Antibody substitutions against a CPCC domain protein

The target is a cysteine-rich CPCC domain-containing protein from Gammaproteobacteria: MRDLPCPCCGFVTLECEYGSYDICPLCGWEDDAVQLANPTSEGGANSISLADAQMSLLNEYPITVRLAGGFRRGLGWRPLDANDLEAANVLKTVKHWHTIAVRFESEAYWLVNGTNDVKV

The starting antibody Fv, numbered sequentially along each chain: VH: EVQLVQSGAEVKKPGASVKVSCKASGYTFTSHPMHWVRQAPGQGLEWIGGIVPLSGDAKYRRKFQGRVTMTADTSTSTVYMELSSLRSEDTAVYYCTRKVYLGRGAALDYWGQGTLVTVSS VL: DVQVTQSPSSLSASVGDRVTITCRSSQSILSPKLGNLLSWYLHKPGKAPQLLIYGASNRASGVPDRFSGSGSGTDFTLTISSLQPEDFATYYCLQLYSSPLTFGQGTKVEIK

A model of the two together, with the target as the first chain:
Amino acid sequence: MRDLPCPCCGFVTLECEYGSYDICPLCGWEDDAVQLANPTSEGGANSISLADAQMSLLNEYPITVRLAGGFRRGLGWRPLDANDLEAANVLKTVKHWHTIAVRFESEAYWLVNGTNDVKV
Amino acid sequence: EVQLVQSGAEVKKPGASVKVSCKASGYTFTSHPMHWVRQAPGQGLEWIGGIVPLSGDAKYRRKFQGRVTMTADTSTSTVYMELSSLRSEDTAVYYCTRKVYLGRGAALDYWGQGTLVTVSS
Amino acid sequence: DVQVTQSPSSLSASVGDRVTITCRSSQSILSPKLGNLLSWYLHKPGKAPQLLIYGASNRASGVPDRFSGSGSGTDFTLTISSLQPEDFATYYCLQLYSSPLTFGQGTKVEIK
């Protein structure tokens, strides 16, 4: 078992898996696997979307900050990009979009070894 | 004004199930998680679990895992908690409550009126 | 799991007395972004619990000035500066830092 980068802030603050509903001790993001799959979705465990939370967070902790609050920022973590947001908006047109979740590290598109080509 | 209105009291036999409803009004139902808390006679408050109404995804306290199911109906702004395989120690008042983030802090800010569930032979 | 422990379990006090209730967490529940994820509740028999304090020290809307909260990290205090007859109730702290959410055991305040 190993700790994982928070999808919002990138600091290694989450344990083992995503979808825990634990609050990131650094940035306050609550770990909602459905909002991870749908980064523009509001009204989950967090009232704002992952995209909006991250935008606000990166003003406080620019990507050049590698250490904060006793946590290291994950080397493989990256902020959301336009392709992530576009894929999320396309996904929202699907009737069952709100049941799609990201729970495993292998599914985590915010990590270097993650992939944006899951858009099919 | 925010209101959480729960279904009425229930009397059940051991082994049965109960389903309690909680109808929300006065806010955007899908914007906040809903949680369930109970109080058995002579005991303190105990968290059961919570649900995200938009997705229907829920997390339960381990002792209730396998016996509790929470669901949400966004068309009626109503959450449900179903507890199965009832035991006498499940006799309690059950509350729904809304979780909110409040700038610096979080809380369960609004509570339903409570639903007494009595489990007796 | 994060546990919170209240003391005392009960107390008796007169109207006008200053009352102090403590809540101790098994680990820090301070988030740099969100602050202390501790809230305090008042609960009377036959009524729903009522939020008093959030973020360890912020009064909820409509809560009288005599209620105040303090502390950070692991040690928290609820203070009632001048006890009123309507303050007879059981008081609970709650941590919202991690799942499962956990309440303190409660403190019953009796007015004598």
């Amino acid at each position: 078992m190993r700790d994982l980068p928070c999808p919002c802030c990138g600091f290694v603050t989450l344990e083992c898996e995503y979808g825990s509903y634990d609050i990131c001790p650094l940035c306050g993001w609550e770990d909602d696997a459905v909002q991870l799959a749908n980064p523009t979705s509001e009204g989950g465990a967090n009232s704002i979307s992952l995209a909006d939370a991250q935008m606000s967070l990166l003003n406080e902790y620019p990507i050049t900050v590698r250490l904060a609050g006793g946590f290291r920022r994950g080397l493989g973590w990256r902020p959301l990009d336009a392709n992530d947001l576009e894929a999320a908006n396309v996904l929202k047109t699907v009737k069952h979009w709100h049941t799609i979740a990201v729970r495993f590290e292998s599914e985590a598109y915010w990590l270097v070894n993650g992939t944006n080509d899951v858009k099919v | 004004e925010v209101q959480l209105v729960q279904s009425g009291a229930e009397v059940k036999k051991p082994g049965a199930s109960v389903k309690v409803s909680c109808k929300a009004s006065g806010y955007t139902f899908t914007s906040h998680p809903m949680h369930w808390v109970r109080q058995a006679p002579g005991q303190g408050l105990e968290w059961i679990g919570g649900i995200v109404p938009l997705s229907g995804d829920a997390k339960y306290r381990r002792k209730f895992q396998g016996r509790v199911t929470m669901t949400a109906d966004t068309s009626t702004s109503t959450v449900y908690m179903e507890l199965s395989s009832l035991r006498s120690e499940d006799t309690a008042v059950y509350y729904c409550t809304r979780k909110v983030y409040l700038g610096r802090g979080a809380a369960l800010d609004y509570w339903g009126q409570g639903t007494l569930v009595t489990v007796s032979s | 799991d994060v546990q919170v422990t209240q003391s005392p379990s009960s107390l008796s006090a007169s109207v006008g007395d200053r009352v102090t209730i403590t809540c101790r967490s098994s680990q820090s529940i301070l988030s740099p972004k969100l602050g202390n994820l501790l809230s305090w509740y008042l609960h009377k028999p036959g009524k729903a619990p009522q939020l008093l304090i959030y973020g360890a020290s912020n009064r909820a809307s409509g809560v009288p000035d005599r209620f105040s909260g303090s502390g950070s990290g692991t040690d928290f205090t609820l203070t009632i500066s001048s006890l009123q007859p309507e303050d007879f109730a059981t008081y609970y702290c709650l941590q919202l830092y991690s799942s499962p959410l956990t309440f303190g055991q409660g403190t019953k305040v009796e007015i004598k």

All structures and binding changes here are computed predictions, not experimental observations.

Problem: Step 1 is VL p.Leu34Thr, in CDR-L1, where the leucine rests against target Gly28. Would you call the result a stronger or weaker binder?

Solution: Much weaker, by prediction, so the starting design remains the baseline. The variant has no reliable pose. Glycine leaves backbone exposed for a neighbour to cover, and the shorter, more polar threonine probably covers it poorly.

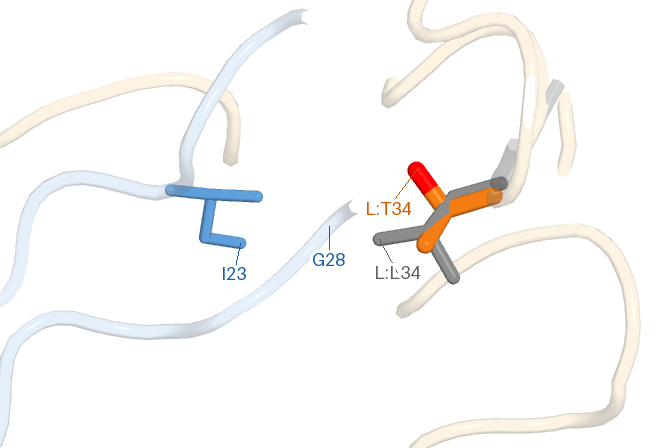
VL p.Leu34Thr beside target Ile23 and Gly28, with the old side chain gray, the new one orange and target residues blue. In every panel, a dashed line is a polar contact in that particular model; some don't hold up in repeat predictions, and the text doesn't count them.

Problem: Step 2 is VH p.Ser55His, in CDR-H2, where the serine touches target Val34. Would you expect it to destabilise the complex?

Solution: No, the complex is predicted to be stabilised, and this becomes the baseline. Histidine keeps the Val34 contact, reaches target His98 and hydrogen-bonds to target Asp32. Its larger polar ring plausibly spans a gap that serine cannot.

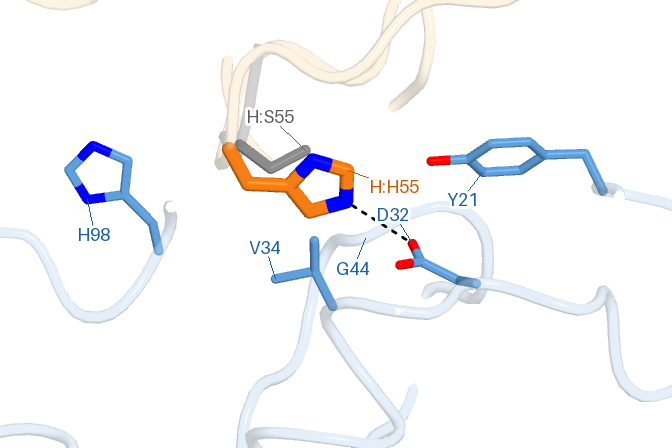
VH p.Ser55His with target Asp32, Val34 and His98.

Problem: Step 3, VH p.His55Thr, replaces that histidine against target Asp32, Val34 and His98. Is binding preserved?

Solution: No, predicted binding falls sharply, and histidine stays. No trustworthy pose emerges. Small size alone cannot be the reason, since serine is tolerated here; threonine's branch close to the backbone may fit badly.

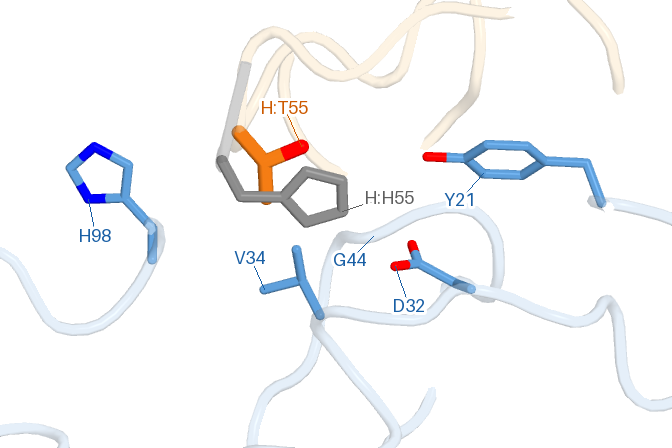
VH p.His55Thr with target Asp32, Val34 and His98.

Problem: Step 4 combines VH p.Asp57Met and p.Lys59Tyr in CDR-H2 with VL p.Lys33Tyr in CDR-L1. VH Asp57 lies against target Tyr21 and hydrogen-bonds to it, while VH Lys59 bonds to the backbone of target Ser20. VL Lys33 touches target Cys27 and forms a salt bridge with target Glu60. Would dropping this variant mean missing a better binder?

Solution: No, computed binding declines steeply, and the baseline holds. The antibody cannot be placed with confidence. Losing charged, hydrogen-bonding side chains on both chains is a likely cause, though no one substitution can be blamed.

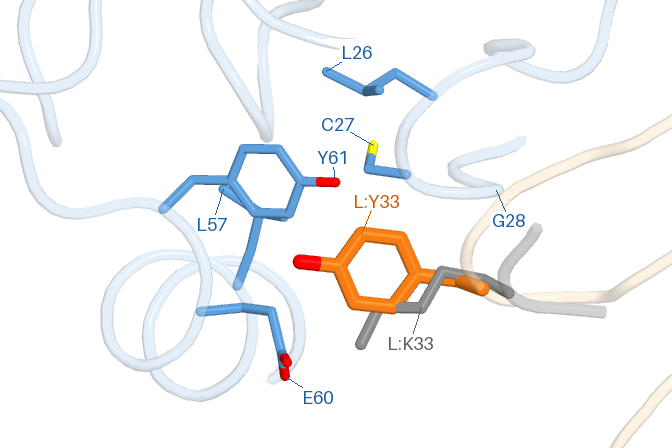
VL p.Lys33Tyr with target Cys27, Glu60 and their neighbours.

Problem: Step 5 is VH p.Tyr101Val, in CDR-H3, where the tyrosine hydrogen-bonds to target Glu30. Is the result a stronger or weaker binder?

Solution: Neither; it is predicted to be comparable, and the baseline keeps tyrosine. Valine trades the hydrogen bond for nonpolar contact with target Ile23. Elsewhere, VH Leu54 meets target Gly44 and VL Ser31 touches target Pro25 and bonds to its backbone, while VH Lys59 loses its bond to target Ser20. Gains and losses seem to cancel.

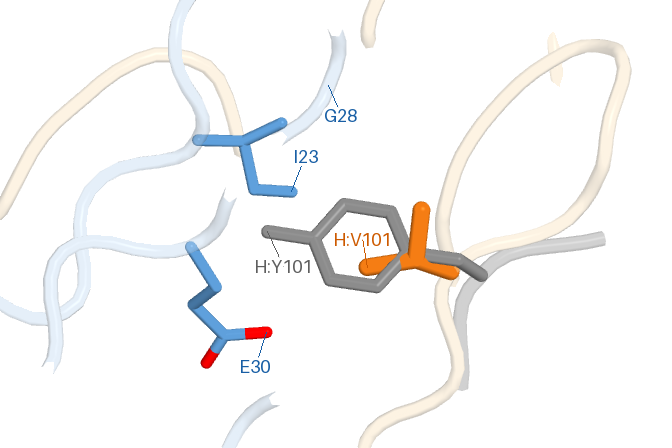
VH p.Tyr101Val near target Ile23 and Glu30, with the old binder laid onto the new pose.

Problem: Step 6 combines VH p.Asp57Val, p.Lys59Gln and p.Lys99Arg. The first two positions hydrogen-bond to target Tyr21 and Ser20, and VH Lys99, in CDR-H3, forms a salt bridge with target Glu30. Would you expect a less stable complex?

Solution: Yes, it is predicted to be far less stable, with no dependable pose, and the baseline stands. Arginine keeps the positive charge but changes its shape, while the other substitutions remove charges. Their effects cannot be separated here.

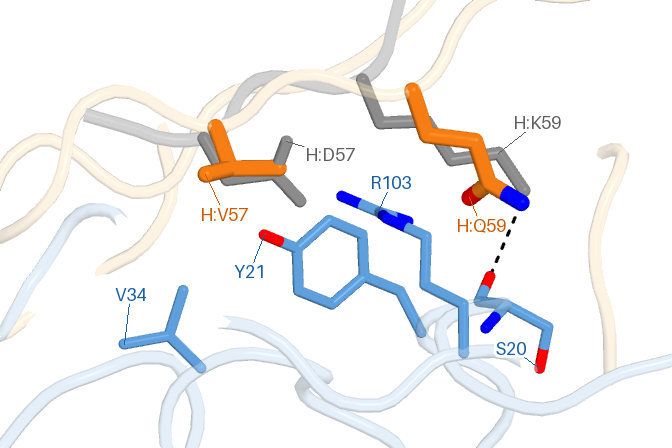
VH p.Asp57Val and p.Lys59Gln with target Ser20, Tyr21 and Arg103.

Problem: Step 7 is VH p.Lys99Ser alone, at the lysine paired with target Glu30. Does the variant preserve binding?

Solution: No, modelled binding is greatly reduced, so lysine stays. The pose is uncertain, but a short, neutral serine cannot make a salt bridge, which suggests that this charge pair matters.

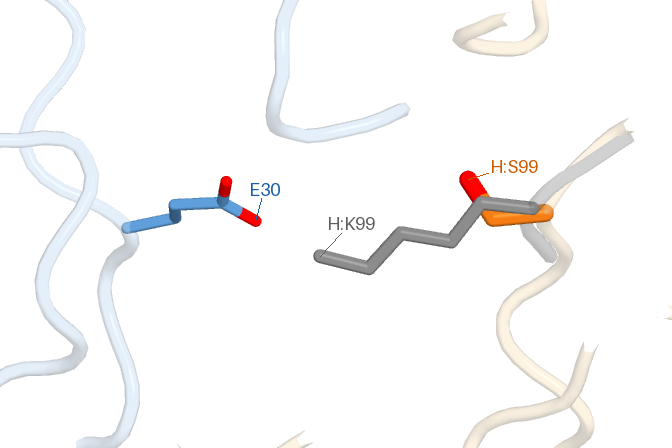
VH p.Lys99Ser and target Glu30, with the variant laid onto the earlier design's pose.

Problem: Step 8 joins VH p.Lys59Gln, p.Lys99Ser and p.Tyr101Asp. VH Lys59 bonds to the backbone of target Ser20, and the other two residues engage target Glu30. Would leaving this variant off the panel cost us a better binder?

Solution: No, it is expected to bind far more weakly, and the baseline is unchanged. No convincing pose is found. The serine substitution was already very costly alone, and a new aspartate near target Glu30 may add repulsion.

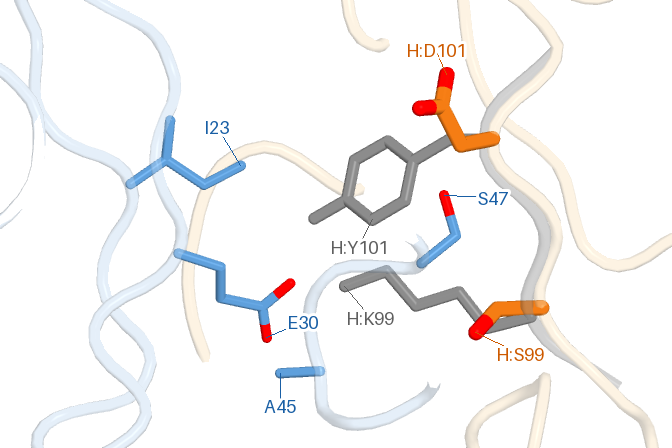
VH p.Tyr101Asp and p.Lys99Ser near target Ile23 and Glu30, with the variant laid onto the earlier design's pose.

Problem: Step 9 is VH p.Asp57Ile, changing only the aspartate that hydrogen-bonds to target Tyr21. Would you call this binder stronger or weaker?

Solution: Far weaker in the prediction, with no settled pose, so aspartate stays. Isoleucine offers nonpolar surface but no side-chain hydrogen bond or charge, and surface alone appears insufficient.

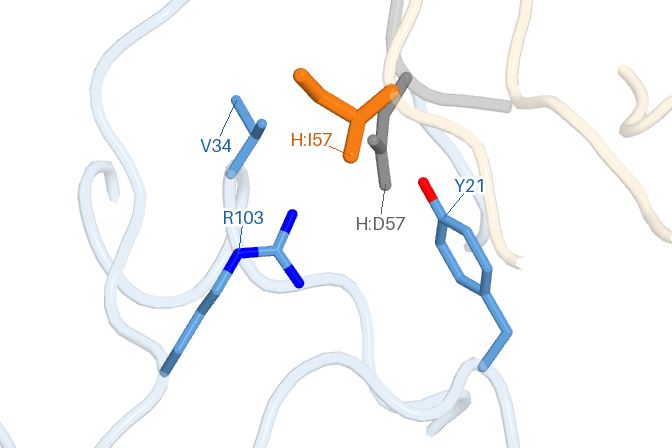
VH p.Asp57Ile with target Tyr21, Val34 and Arg103.

Problem: Step 10, VH p.Asp57Asn, puts an amide at the same contact with target Tyr21. Would you expect it to destabilise the complex?

Solution: Yes, the computed destabilisation is large, the pose is unreliable, and the baseline holds. Asparagine has a similar size and can hydrogen-bond, so the missing negative charge is the likely cause. Target Arg103 forms a salt bridge with this aspartate in the starting design, although the current baseline does not show it.

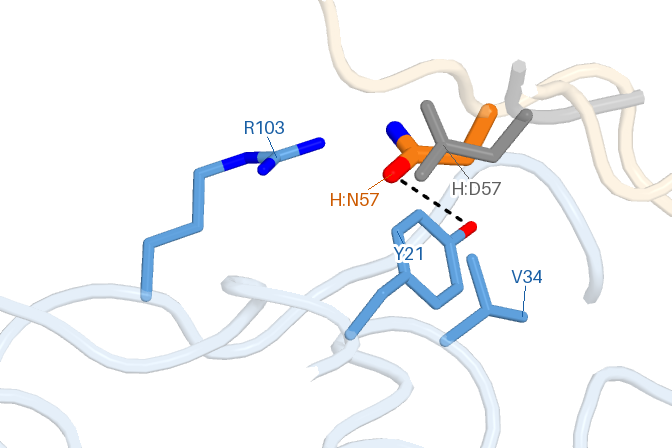
VH p.Asp57Asn with target Tyr21, Val34 and Arg103.

Problem: Step 11 is VL p.Ser31Asn, in CDR-L1, where the serine only grazes target Gly28. Is binding preserved?

Solution: Preserved and greatly improved, the prediction says, making this the new baseline. Asparagine hydrogen-bonds to the backbone of target Cys24. Its amide probably reaches a strand backbone that is too distant for serine.

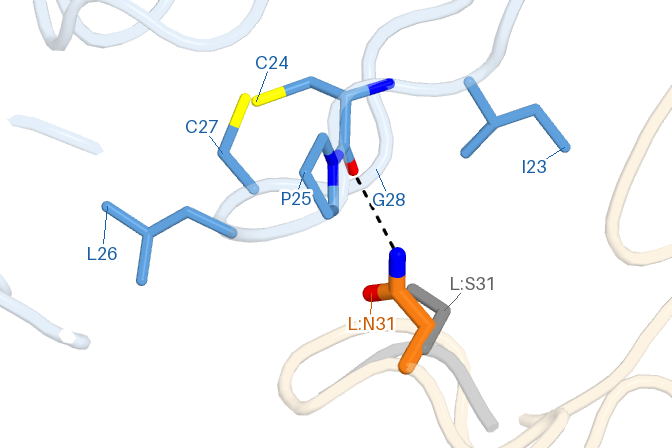
VL p.Ser31Asn with the target stretch from Ile23 to Gly28.

Problem: Step 12 combines VH p.Asp57Arg and p.Lys99Asn with VL p.Tyr97Ser. In this baseline VH Asp57 bonds to target Tyr21 and pairs with target Arg103, and VH Lys99 pairs with target Glu30. VL Tyr97, in CDR-L3, brushes target Ile23 and Pro25. Would skipping this variant mean missing a better binder?

Solution: No, predicted binding drops a long way, and the baseline stays. VH Arg57 bonds to target Tyr21 through its own backbone but brings positive charge near target Arg103, and VH Asn99 finds no steady partner. VL Ser97 makes a backbone-to-backbone bond with target Ile23, which VL Leu34 now also touches, and the VL Ser99 backbone bonds to target Asp22. These gains apparently cannot offset the repulsion and lost salt bridges.

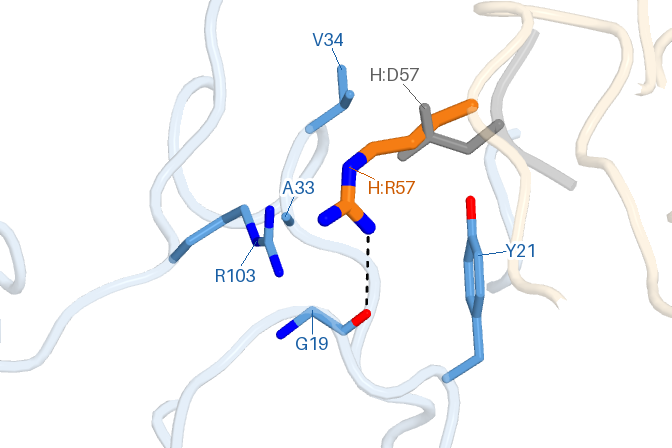
VH p.Asp57Arg with target Tyr21, Val34 and Arg103.

Problem: Step 13 combines VH p.His55Ser with VL p.Pro32Met and p.Ser98Phe. The histidine contacts target Asp32, Val34 and His98. The proline, in CDR-L1, skims target Pro25 and Leu26, and VL Ser98, in CDR-L3, has no lasting target contact. Is the result stronger or weaker?

Solution: Stronger, as modelled, and all three substitutions enter the baseline. VL Met32 makes a backbone-to-backbone bond with target Pro25 and nestles against target Leu26 and Gly69. VL Asn31 now presses on target Pro25, and VL Tyr97 on target Ile23, while VL Phe98 has no steady target partner. VH Ser55 keeps only target Val34, and VH Leu54 leaves target Gly43. A closer VL fit may outweigh those losses, but no substitution is isolated.

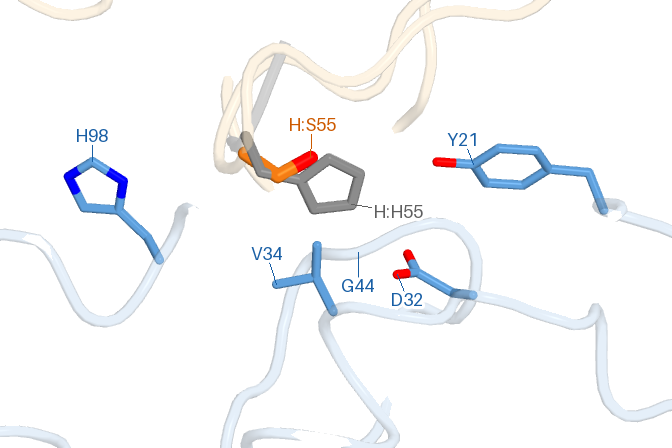
VH p.His55Ser with target Asp32, Val34 and His98.

Problem: Step 14 is VH p.Asp57Trp, at the aspartate engaging target Tyr21 and Arg103. Would you expect a destabilised complex?

Solution: Yes, predicted stability falls, and aspartate is retained. Tryptophan still leans on Tyr21, but the hydrogen bond and salt bridge vanish, and VH Val52 and Lys59 lose their contact with that tyrosine. The bulky ring may crowd them away.

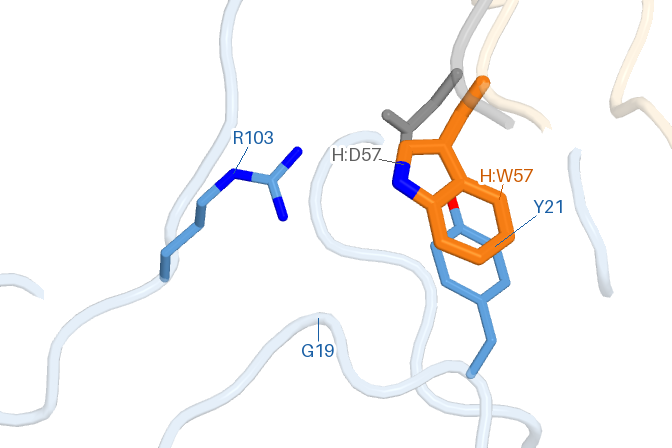
VH p.Asp57Trp with target Gly19, Tyr21 and Arg103.

Problem: Step 15 is VH p.Lys99Tyr, at the salt bridge to target Glu30. Is binding preserved in this variant?

Solution: No, it is predicted to be reduced, and lysine remains. The new tyrosine hydrogen-bonds to Glu30, but VH Tyr101 loses its hold on both target Glu30 and Ile23. A neutral donor seems a poor replacement for the charge, and its ring may displace its neighbour.

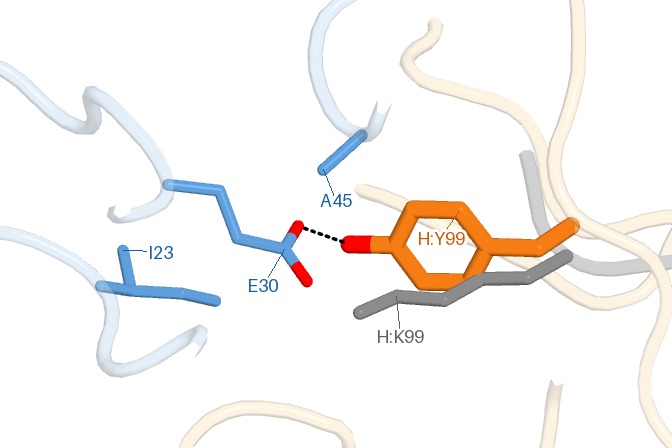
VH p.Lys99Tyr with target Ile23, Glu30 and Ala45.

The best design overall comes from step 13 and is predicted to bind far better than the start. It carries VL p.Ser31Asn, p.Pro32Met and p.Ser98Phe, with VH position 55 back at serine.

Its sequence is: VH: EVQLVQSGAEVKKPGASVKVSCKASGYTFTSHPMHWVRQAPGQGLEWIGGIVPLSGDAKYRRKFQGRVTMTADTSTSTVYMELSSLRSEDTAVYYCTRKVYLGRGAALDYWGQGTLVTVSS VL: DVQVTQSPSSLSASVGDRVTITCRSSQSILNMKLGNLLSWYLHKPGKAPQLLIYGASNRASGVPDRFSGSGSGTDFTLTISSLQPEDFATYYCLQLYFSPLTFGQGTKVEIK

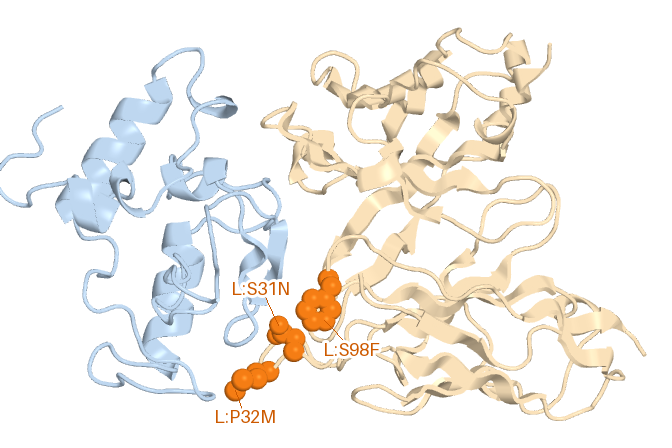
The whole final complex, with the target pale blue, the binder pale orange and side chains that differ from the start as orange spheres.

On VH, the predictions favor matched charges: aspartate at 57 for target Tyr21 and Arg103, and lysine at 99 for target Glu30. Around them, VH Val52 and Lys59 flank target Tyr21, and VH Leu54 meets target His98. VH position 101 accepts tyrosine or valine beside target Ile23. At VH position 55, histidine beats serine in a direct comparison, although the best design has serine.

On VL, they favor a close fit along target Ile23 to Gly28. That means asparagine at 31 to bond with the target backbone and leucine at 34 to cover the glycine. The best design also has VL Lys33 paired with target Glu60, VL Tyr97 against target Ile23 and the nonpolar VL Met32 against target Leu26, though these positions were only varied in combinations.

The predictions argue against threonine at VH 55 or VL 34 and, most consistently, against removing the charge at VH 57 or VH 99. Neither added bulk nor a neutral hydrogen-bonding group makes up for it.